# Side-chain swaps in a minibinder against an inner spore coat protein

The target is an inner spore coat protein from Pontibacillus: MNPYQNHYPVYYTPYMLVPVNPLQYQQQIVSRQYPDVTTKKFQESSQAYQNLINDSQIISQRFAESGNLRRKVMRAAQKSDHNTVVHLIQNTGISHPIEVSYNPDSIKVTIMDIEESPTSKLIMALRW

The starting binder is: VTEDGDSVTITLPGASITAERPLSSPDYPPDARARFVRAVRRRAAEQLRPTDDPYRNANDALRVVSDALSEAARQ

All structures and effects on binding here are computed predictions, not measurements.

## p.Glu20Arg + p.Pro29Arg + p.Tyr55Arg + p.Arg63Glu

Is predicted binding tighter or looser after these swaps?

Far looser. Binder Glu20, Pro29 and Tyr55 originally meet target Lys121, Phe42 and Phe63, respectively. The variant cannot be placed reliably, so contacts cannot show which charge change matters.

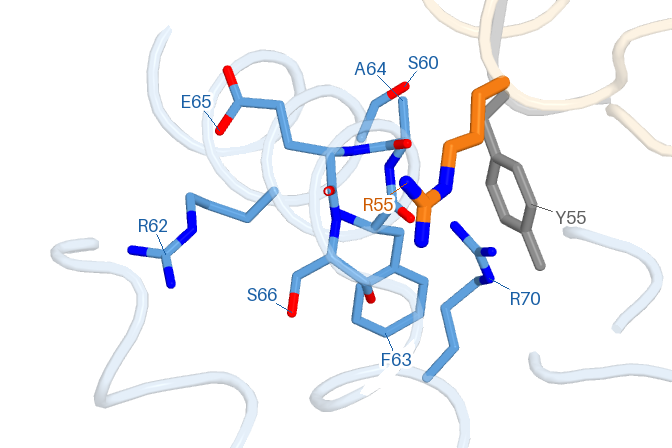
p.Tyr55Arg is overlaid on the earlier pose (old side chain gray, new orange), with target Phe63, Ala64 and Arg70 in blue. The close-ups each come from a single predicted structure, whose polar contacts are dashed; the text goes by what most predictions agree on, which may be fewer bonds.

## p.Glu20His + p.Arg35His + p.Leu62Glu

Is this set predicted to be beneficial, detrimental or neutral?

Strongly detrimental. No dependable pose emerges. Binder Leu62 normally rests against target Ile53, Ser56 and Gln57, where burying a charged glutamate could be costly.

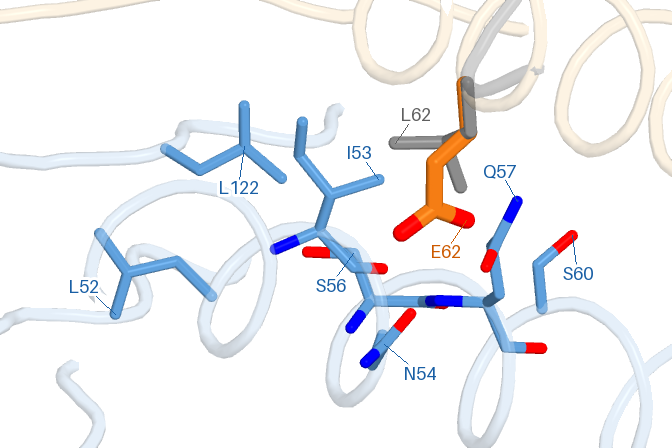
p.Leu62Glu is overlaid on the earlier pose beside target Ile53, Ser56 and Gln57.

## p.Ile17His + p.Glu20Phe + p.Tyr28Trp + p.Tyr55Asn

Is modelled binding increased, decreased or unchanged?

Greatly decreased. Binder Phe20 finds target Tyr49, Ile53 and Leu122, but binder positions 14, 16, 18 and 20 lose their backbone hydrogen bonds to the target strand. That unpairing probably outweighs the new packing.

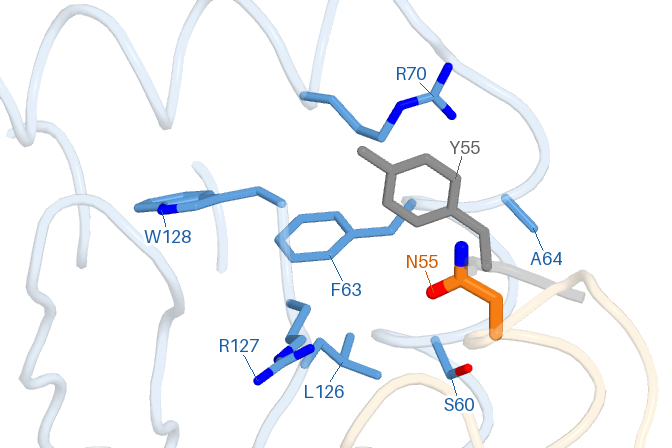
p.Tyr55Asn appears with target Ser60, Phe63 and Ala64.

## p.Pro13Trp + p.Thr18Met + p.Pro29Trp

Should we expect tighter or looser binding?

Neither, really. Binder Trp13 reaches target Arg127, and binder Trp29 lies against target Lys41 and Phe42, without evident benefit. Binder Met18 keeps threonine's backbone bond to target Ile123.

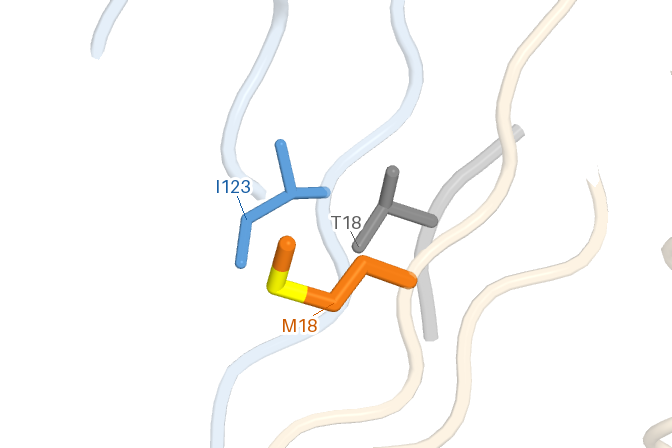
p.Thr18Met sits beside target Ile123.

## p.Thr18Glu + p.Glu20Asp + p.Arg63Ala

Which fits the prediction: beneficial, detrimental or neutral?

Neutral. Binder Glu18 and Asp20 still pair with target Ile123 and Lys121. These bonds use the backbone, which may explain the tolerance. Binder position 63 only grazes the target either way.

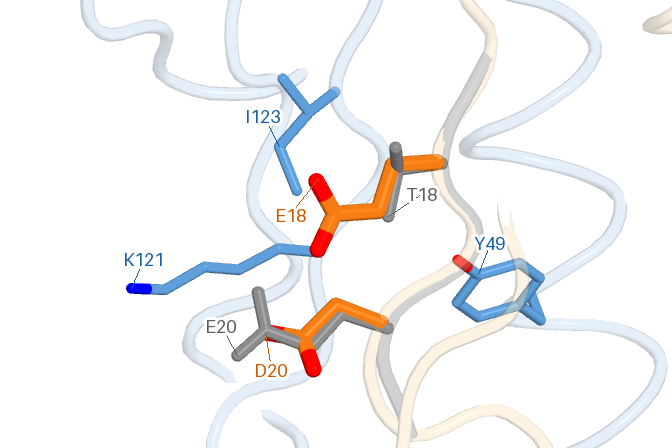
p.Glu20Asp + p.Thr18Glu appear with target Tyr49, Lys121 and Ile123.

## p.Pro22Met + p.Tyr28Trp + p.Leu62Tyr

Does computed affinity rise, fall or hold?

It falls sharply. On the binder's second helix, Tyr62 gives up target Ile53 and reaches target Ser60 and Met124. In the binder loop, Leu23 leaves target Phe42 and Ser46. Added bulk may disturb both patches.

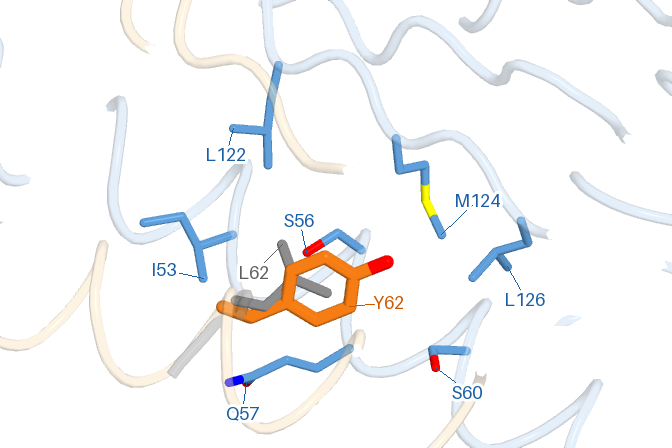
p.Leu62Tyr is shown with target Ile53, Ser60 and Met124.

## p.Pro22Ala + p.Tyr55Asn + p.Ala73Pro

Is the modelled grip tighter or looser?

About the same. Binder Asn55 retains target Ala64 but drops tyrosine's contacts with target Ser60, Phe63, Arg70 and Leu126. The ring seems dispensable, though new hydrogen bonds from binder Arg21 to target Ser45 and Ser46 may compensate.

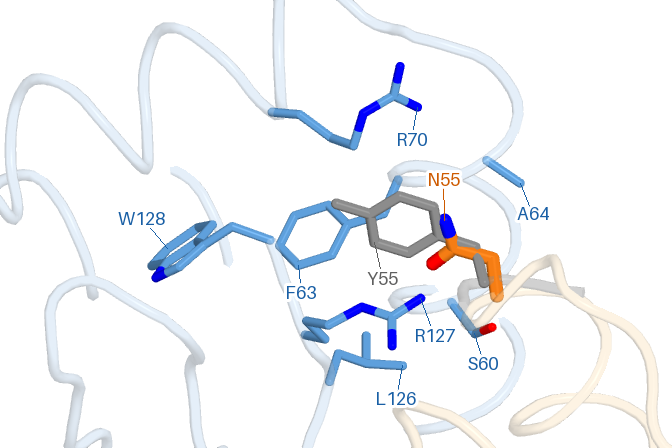
p.Tyr55Asn is drawn with target Phe63, Ala64 and Arg70.

## p.Arg21Ala + p.Pro22Asp + p.Ala32Gly + p.Val65Arg

Is the computed effect beneficial, detrimental or neutral?

Severely detrimental. Beforehand, binder Pro22, Ala32 and Val65 touch target Tyr49, Phe42 and Ile53, respectively. Aspartate and arginine plausibly suit such hydrophobic surfaces poorly, but there is no trustworthy pose to check.

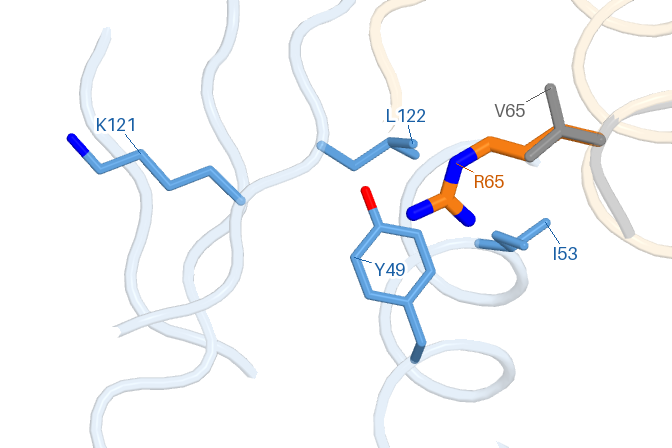
p.Val65Arg is overlaid on the earlier pose near target Tyr49, Ile53 and Leu122.

## p.Ile17Met + p.Leu23Ala + p.Leu62Ile + p.Ser66Gln

Is predicted binding increased, decreased or unchanged?

Decreased. Shortening binder Leu23 removes its packing against target Phe42 and Ser46, and binder Ile62 misses target Ile53. Binder Gln66 hydrogen-bonds to target Gln57 instead of Gln50. Any of these could contribute.

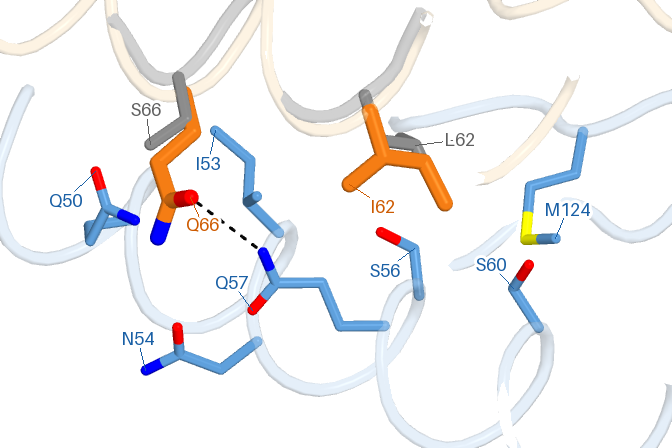
p.Leu62Ile + p.Ser66Gln appear with target Gln50, Ile53 and Gln57.

## p.Thr18Tyr + p.Glu20Asp + p.Pro22Glu + p.Ala32Glu

Tighter or looser, by prediction?

Looser. Strand pairing survives, but binder Glu22 loses proline's contact with target Tyr49, and binder Glu32 brings a charged side chain against target Phe42. Both aromatic rings probably prefer nonpolar neighbours.

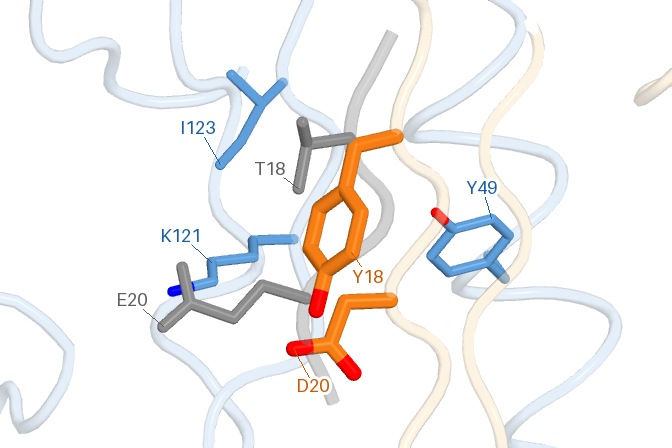
p.Thr18Tyr + p.Glu20Asp sit beside target Tyr49, Lys121 and Ile123.

## p.Asp27Thr + p.Tyr55Arg + p.Ala58Leu

Is the expected effect beneficial, detrimental or neutral?

Neutral. Binder Thr27 forfeits the salt bridge to target Lys41, and binder Arg55 approaches the like-charged target Arg70. New packing of binder Leu58 against target Met124 and Leu126 may offset this. The starting design remains the running best.

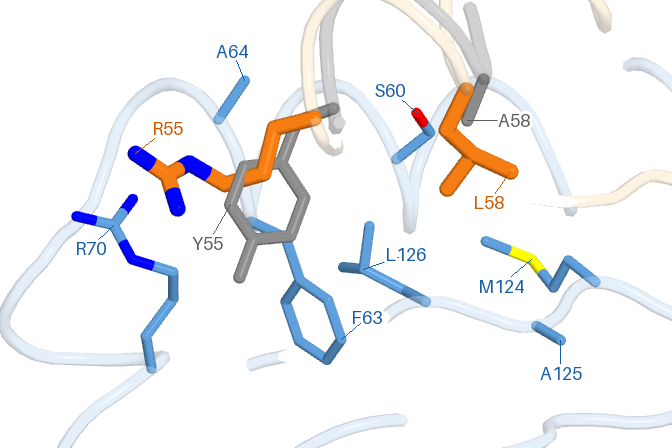
p.Tyr55Arg + p.Ala58Leu appear with target Arg70, Met124 and Leu126.

## p.Arg21Leu + p.Asn59Gln + p.Ala72Leu

Does modelled affinity increase, decrease or stay put?

It increases, making this the running best. In the binder loop, Leu21 trades target Pro118 and Thr119 for Tyr49. On the binder's second helix, Leu72 covers target Phe42, and the longer Gln59 hydrogen-bonds to target Gln57 and Ser60. Shielding aromatic rings from water plausibly helps, though no swap is isolated.

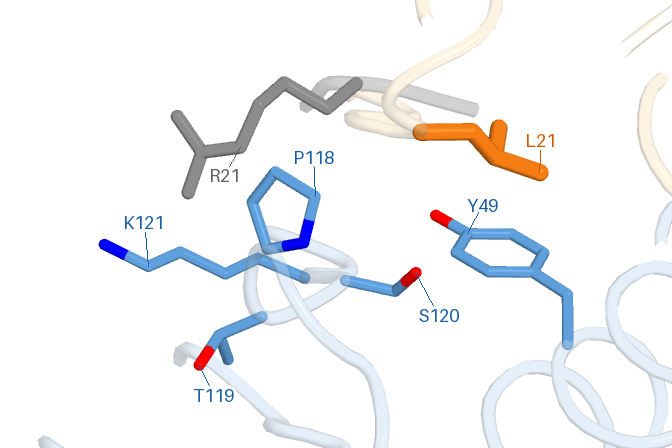
p.Arg21Leu is shown with target Tyr49, Pro118 and Thr119.

## p.Gln59Glu + p.Leu69Ala + p.Leu72Ile + p.Ala73Tyr

Is predicted binding tighter or looser than the new running best's?

Much looser. Binder Glu59 loses glutamine's hydrogen bonds, binder Ala69 loses packing against target Ser46 and Tyr49, and binder Ile72 merely brushes target Phe42. Binder Tyr73 gains contacts around that ring, apparently without making up the difference.

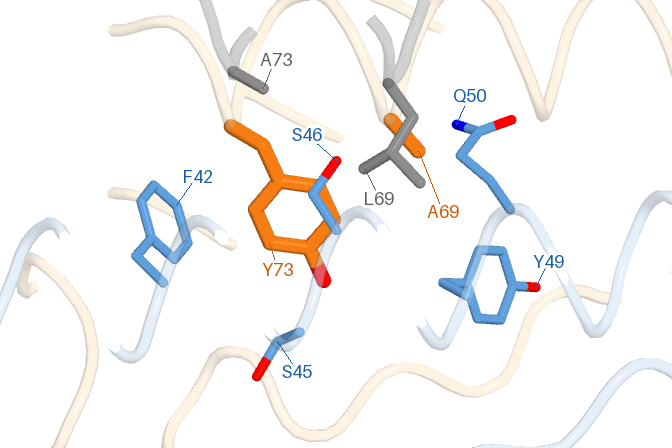
p.Ala73Tyr + p.Leu69Ala appear with target Phe42, Ser46 and Tyr49.

## p.Gly14Asn + p.Tyr28Ile + p.Tyr55Ala

Beneficial, detrimental or neutral for computed binding?

Neutral. Binder Asn14 keeps the backbone bond to target Arg127, while binder Ile28 and Ala55 still touch target Phe42 and Phe63, respectively. Hydrogen bonds from binder positions 28 and 59 disappear, suggesting they are not essential.

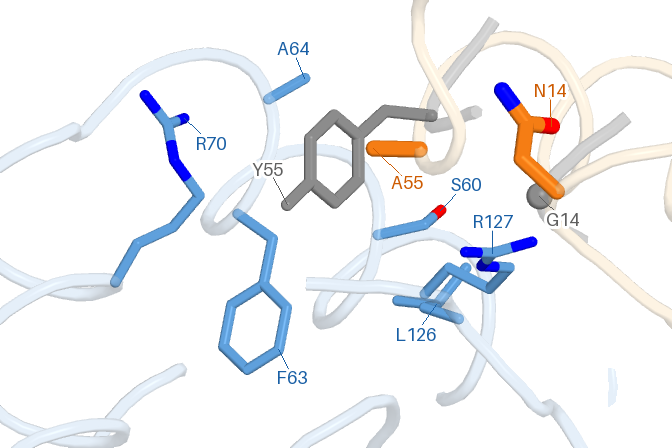
p.Tyr55Ala + p.Gly14Asn are drawn with target Phe63, Ala64 and Arg127.

## p.Glu20Ile + p.Arg35Ala + p.Gln59Asn

Is expected affinity increased, decreased or unchanged?

Essentially unchanged. Binder Ile20 preserves the backbone bonds to target Tyr49 and Lys121, and binder position 35 lies off the interface. Restoring binder Asn59 sacrifices hydrogen bonds, hinting that the leucines mattered more in the earlier gain.

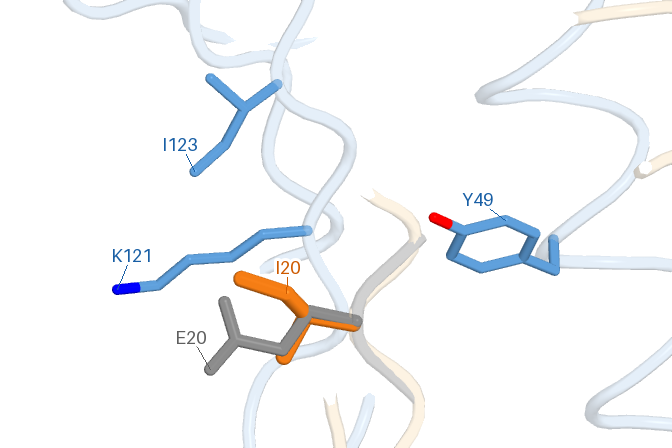
p.Glu20Ile sits beside target Tyr49, Lys121 and Ile123.

## p.Ile17Val + p.Val65Ile + p.Leu69Ile

Does this trial tighten or loosen modelled binding?

Neither, really. Binder Val17 shifts from target Met124 to Leu122, while binder Ile65 and Ile69 keep their predecessors' partners. Similar aliphatic side chains seem interchangeable here.

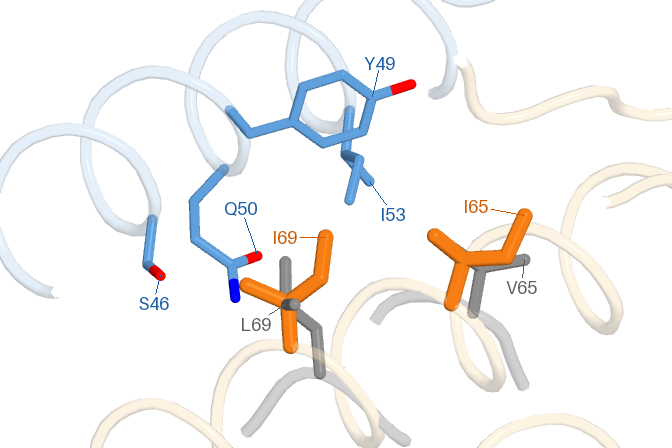
p.Leu69Ile + p.Val65Ile appear with target Ser46, Tyr49 and Ile53.

## p.Pro22Met + p.Leu62Tyr + p.Ser66Thr

Is the prediction beneficial, detrimental or neutral?

Strongly detrimental. Binder Tyr62 adds hydrogen bonds to target Ser56 and Ser60, but binder Thr66 loses serine's bonds to target Gln50 and its contact with target Ile53. p.Pro22Met + p.Leu62Tyr also featured in an earlier large drop, and their effects cannot be separated.

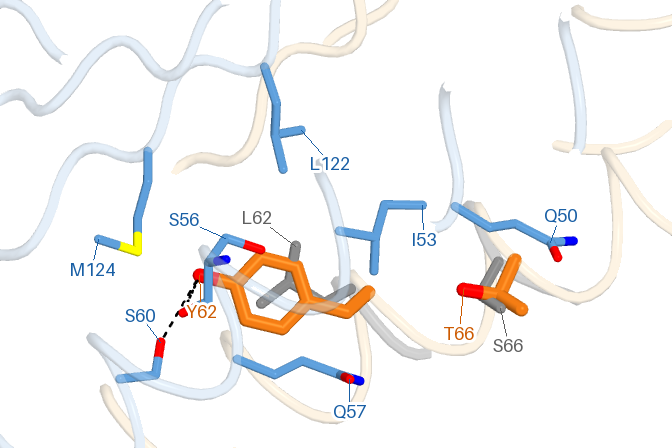
p.Leu62Tyr + p.Ser66Thr are shown with target Gln50, Ser56 and Ser60.

## p.Ala32Leu + p.Ala39Leu + p.Tyr55His + p.Val65Ile

Is computed binding increased, decreased or unchanged?

Increased, so these swaps are kept. From the binder's first helix, Leu32 reaches target Phe42, which alanine no longer touched. Binder His55 makes a backbone hydrogen bond to target Ser60, binder Ile65 only skims target Ile53, and binder Leu39 makes no lasting target contact. Covering the target's Phe42 ring is a plausible but unproven cause.

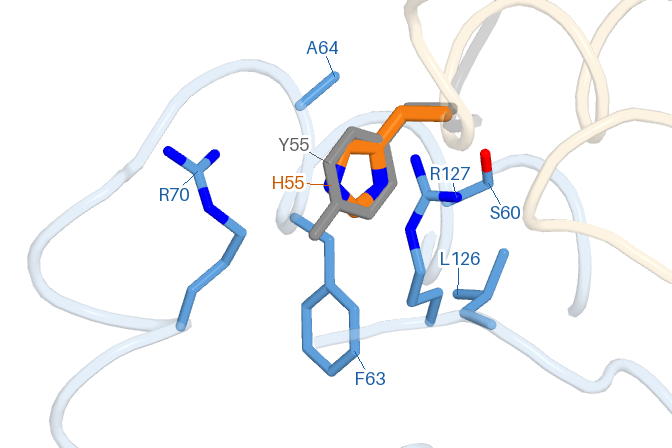
p.Tyr55His appears with target Ser60, Phe63 and Ala64.

## p.Arg21Leu + p.Ala32Leu + p.Ala39Leu + p.Tyr55His + p.Asn59Gln + p.Val65Ile + p.Ala72Leu

The overall best carries these swaps and is predicted to bind far better than the start: VTEDGDSVTITLPGASITAELPLSSPDYPPDLRARFVRLVRRRAAEQLRPTDDPHRNAQDALRVISDALSELARQ

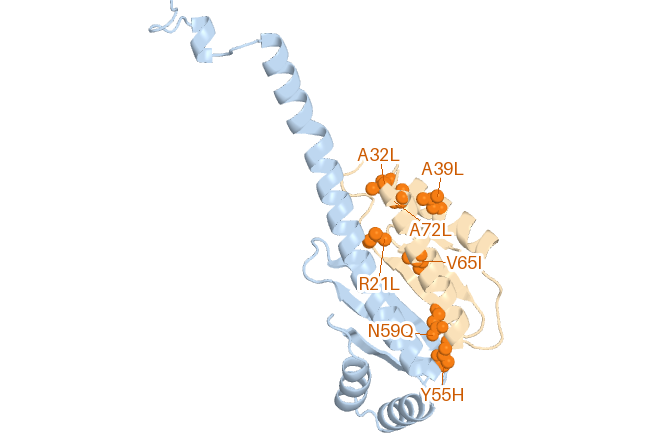
The whole complex shows the target in pale blue, the binder in pale orange and the changed side chains as orange spheres.

The predictions favor a binder whose positions 14, 16, 18 and 20 pair through the backbone with target Arg127, Ala125, Ile123 and Lys121. Side chains there can vary if the pairing survives. They also favor nonpolar cover for the target's aromatic rings: binder Leu23, Leu32, Leu72 and tyrosine or isoleucine at 28 around target Phe42, and binder Leu21 and leucine or isoleucine at 69 against target Tyr49.

Binder Leu62, against target Ile53, and binder Ser66, hydrogen-bonded to target Gln50, look worth keeping: every trial replacing either fares worse. Binder positions 55 and 59 are more forgiving. With the caveat that swaps always come in groups, the predictions disfavor charges at binder positions 22, 32, 62 and 65, larger rings at 28 and 62, and trimming binder Leu23 or Leu69 to alanine.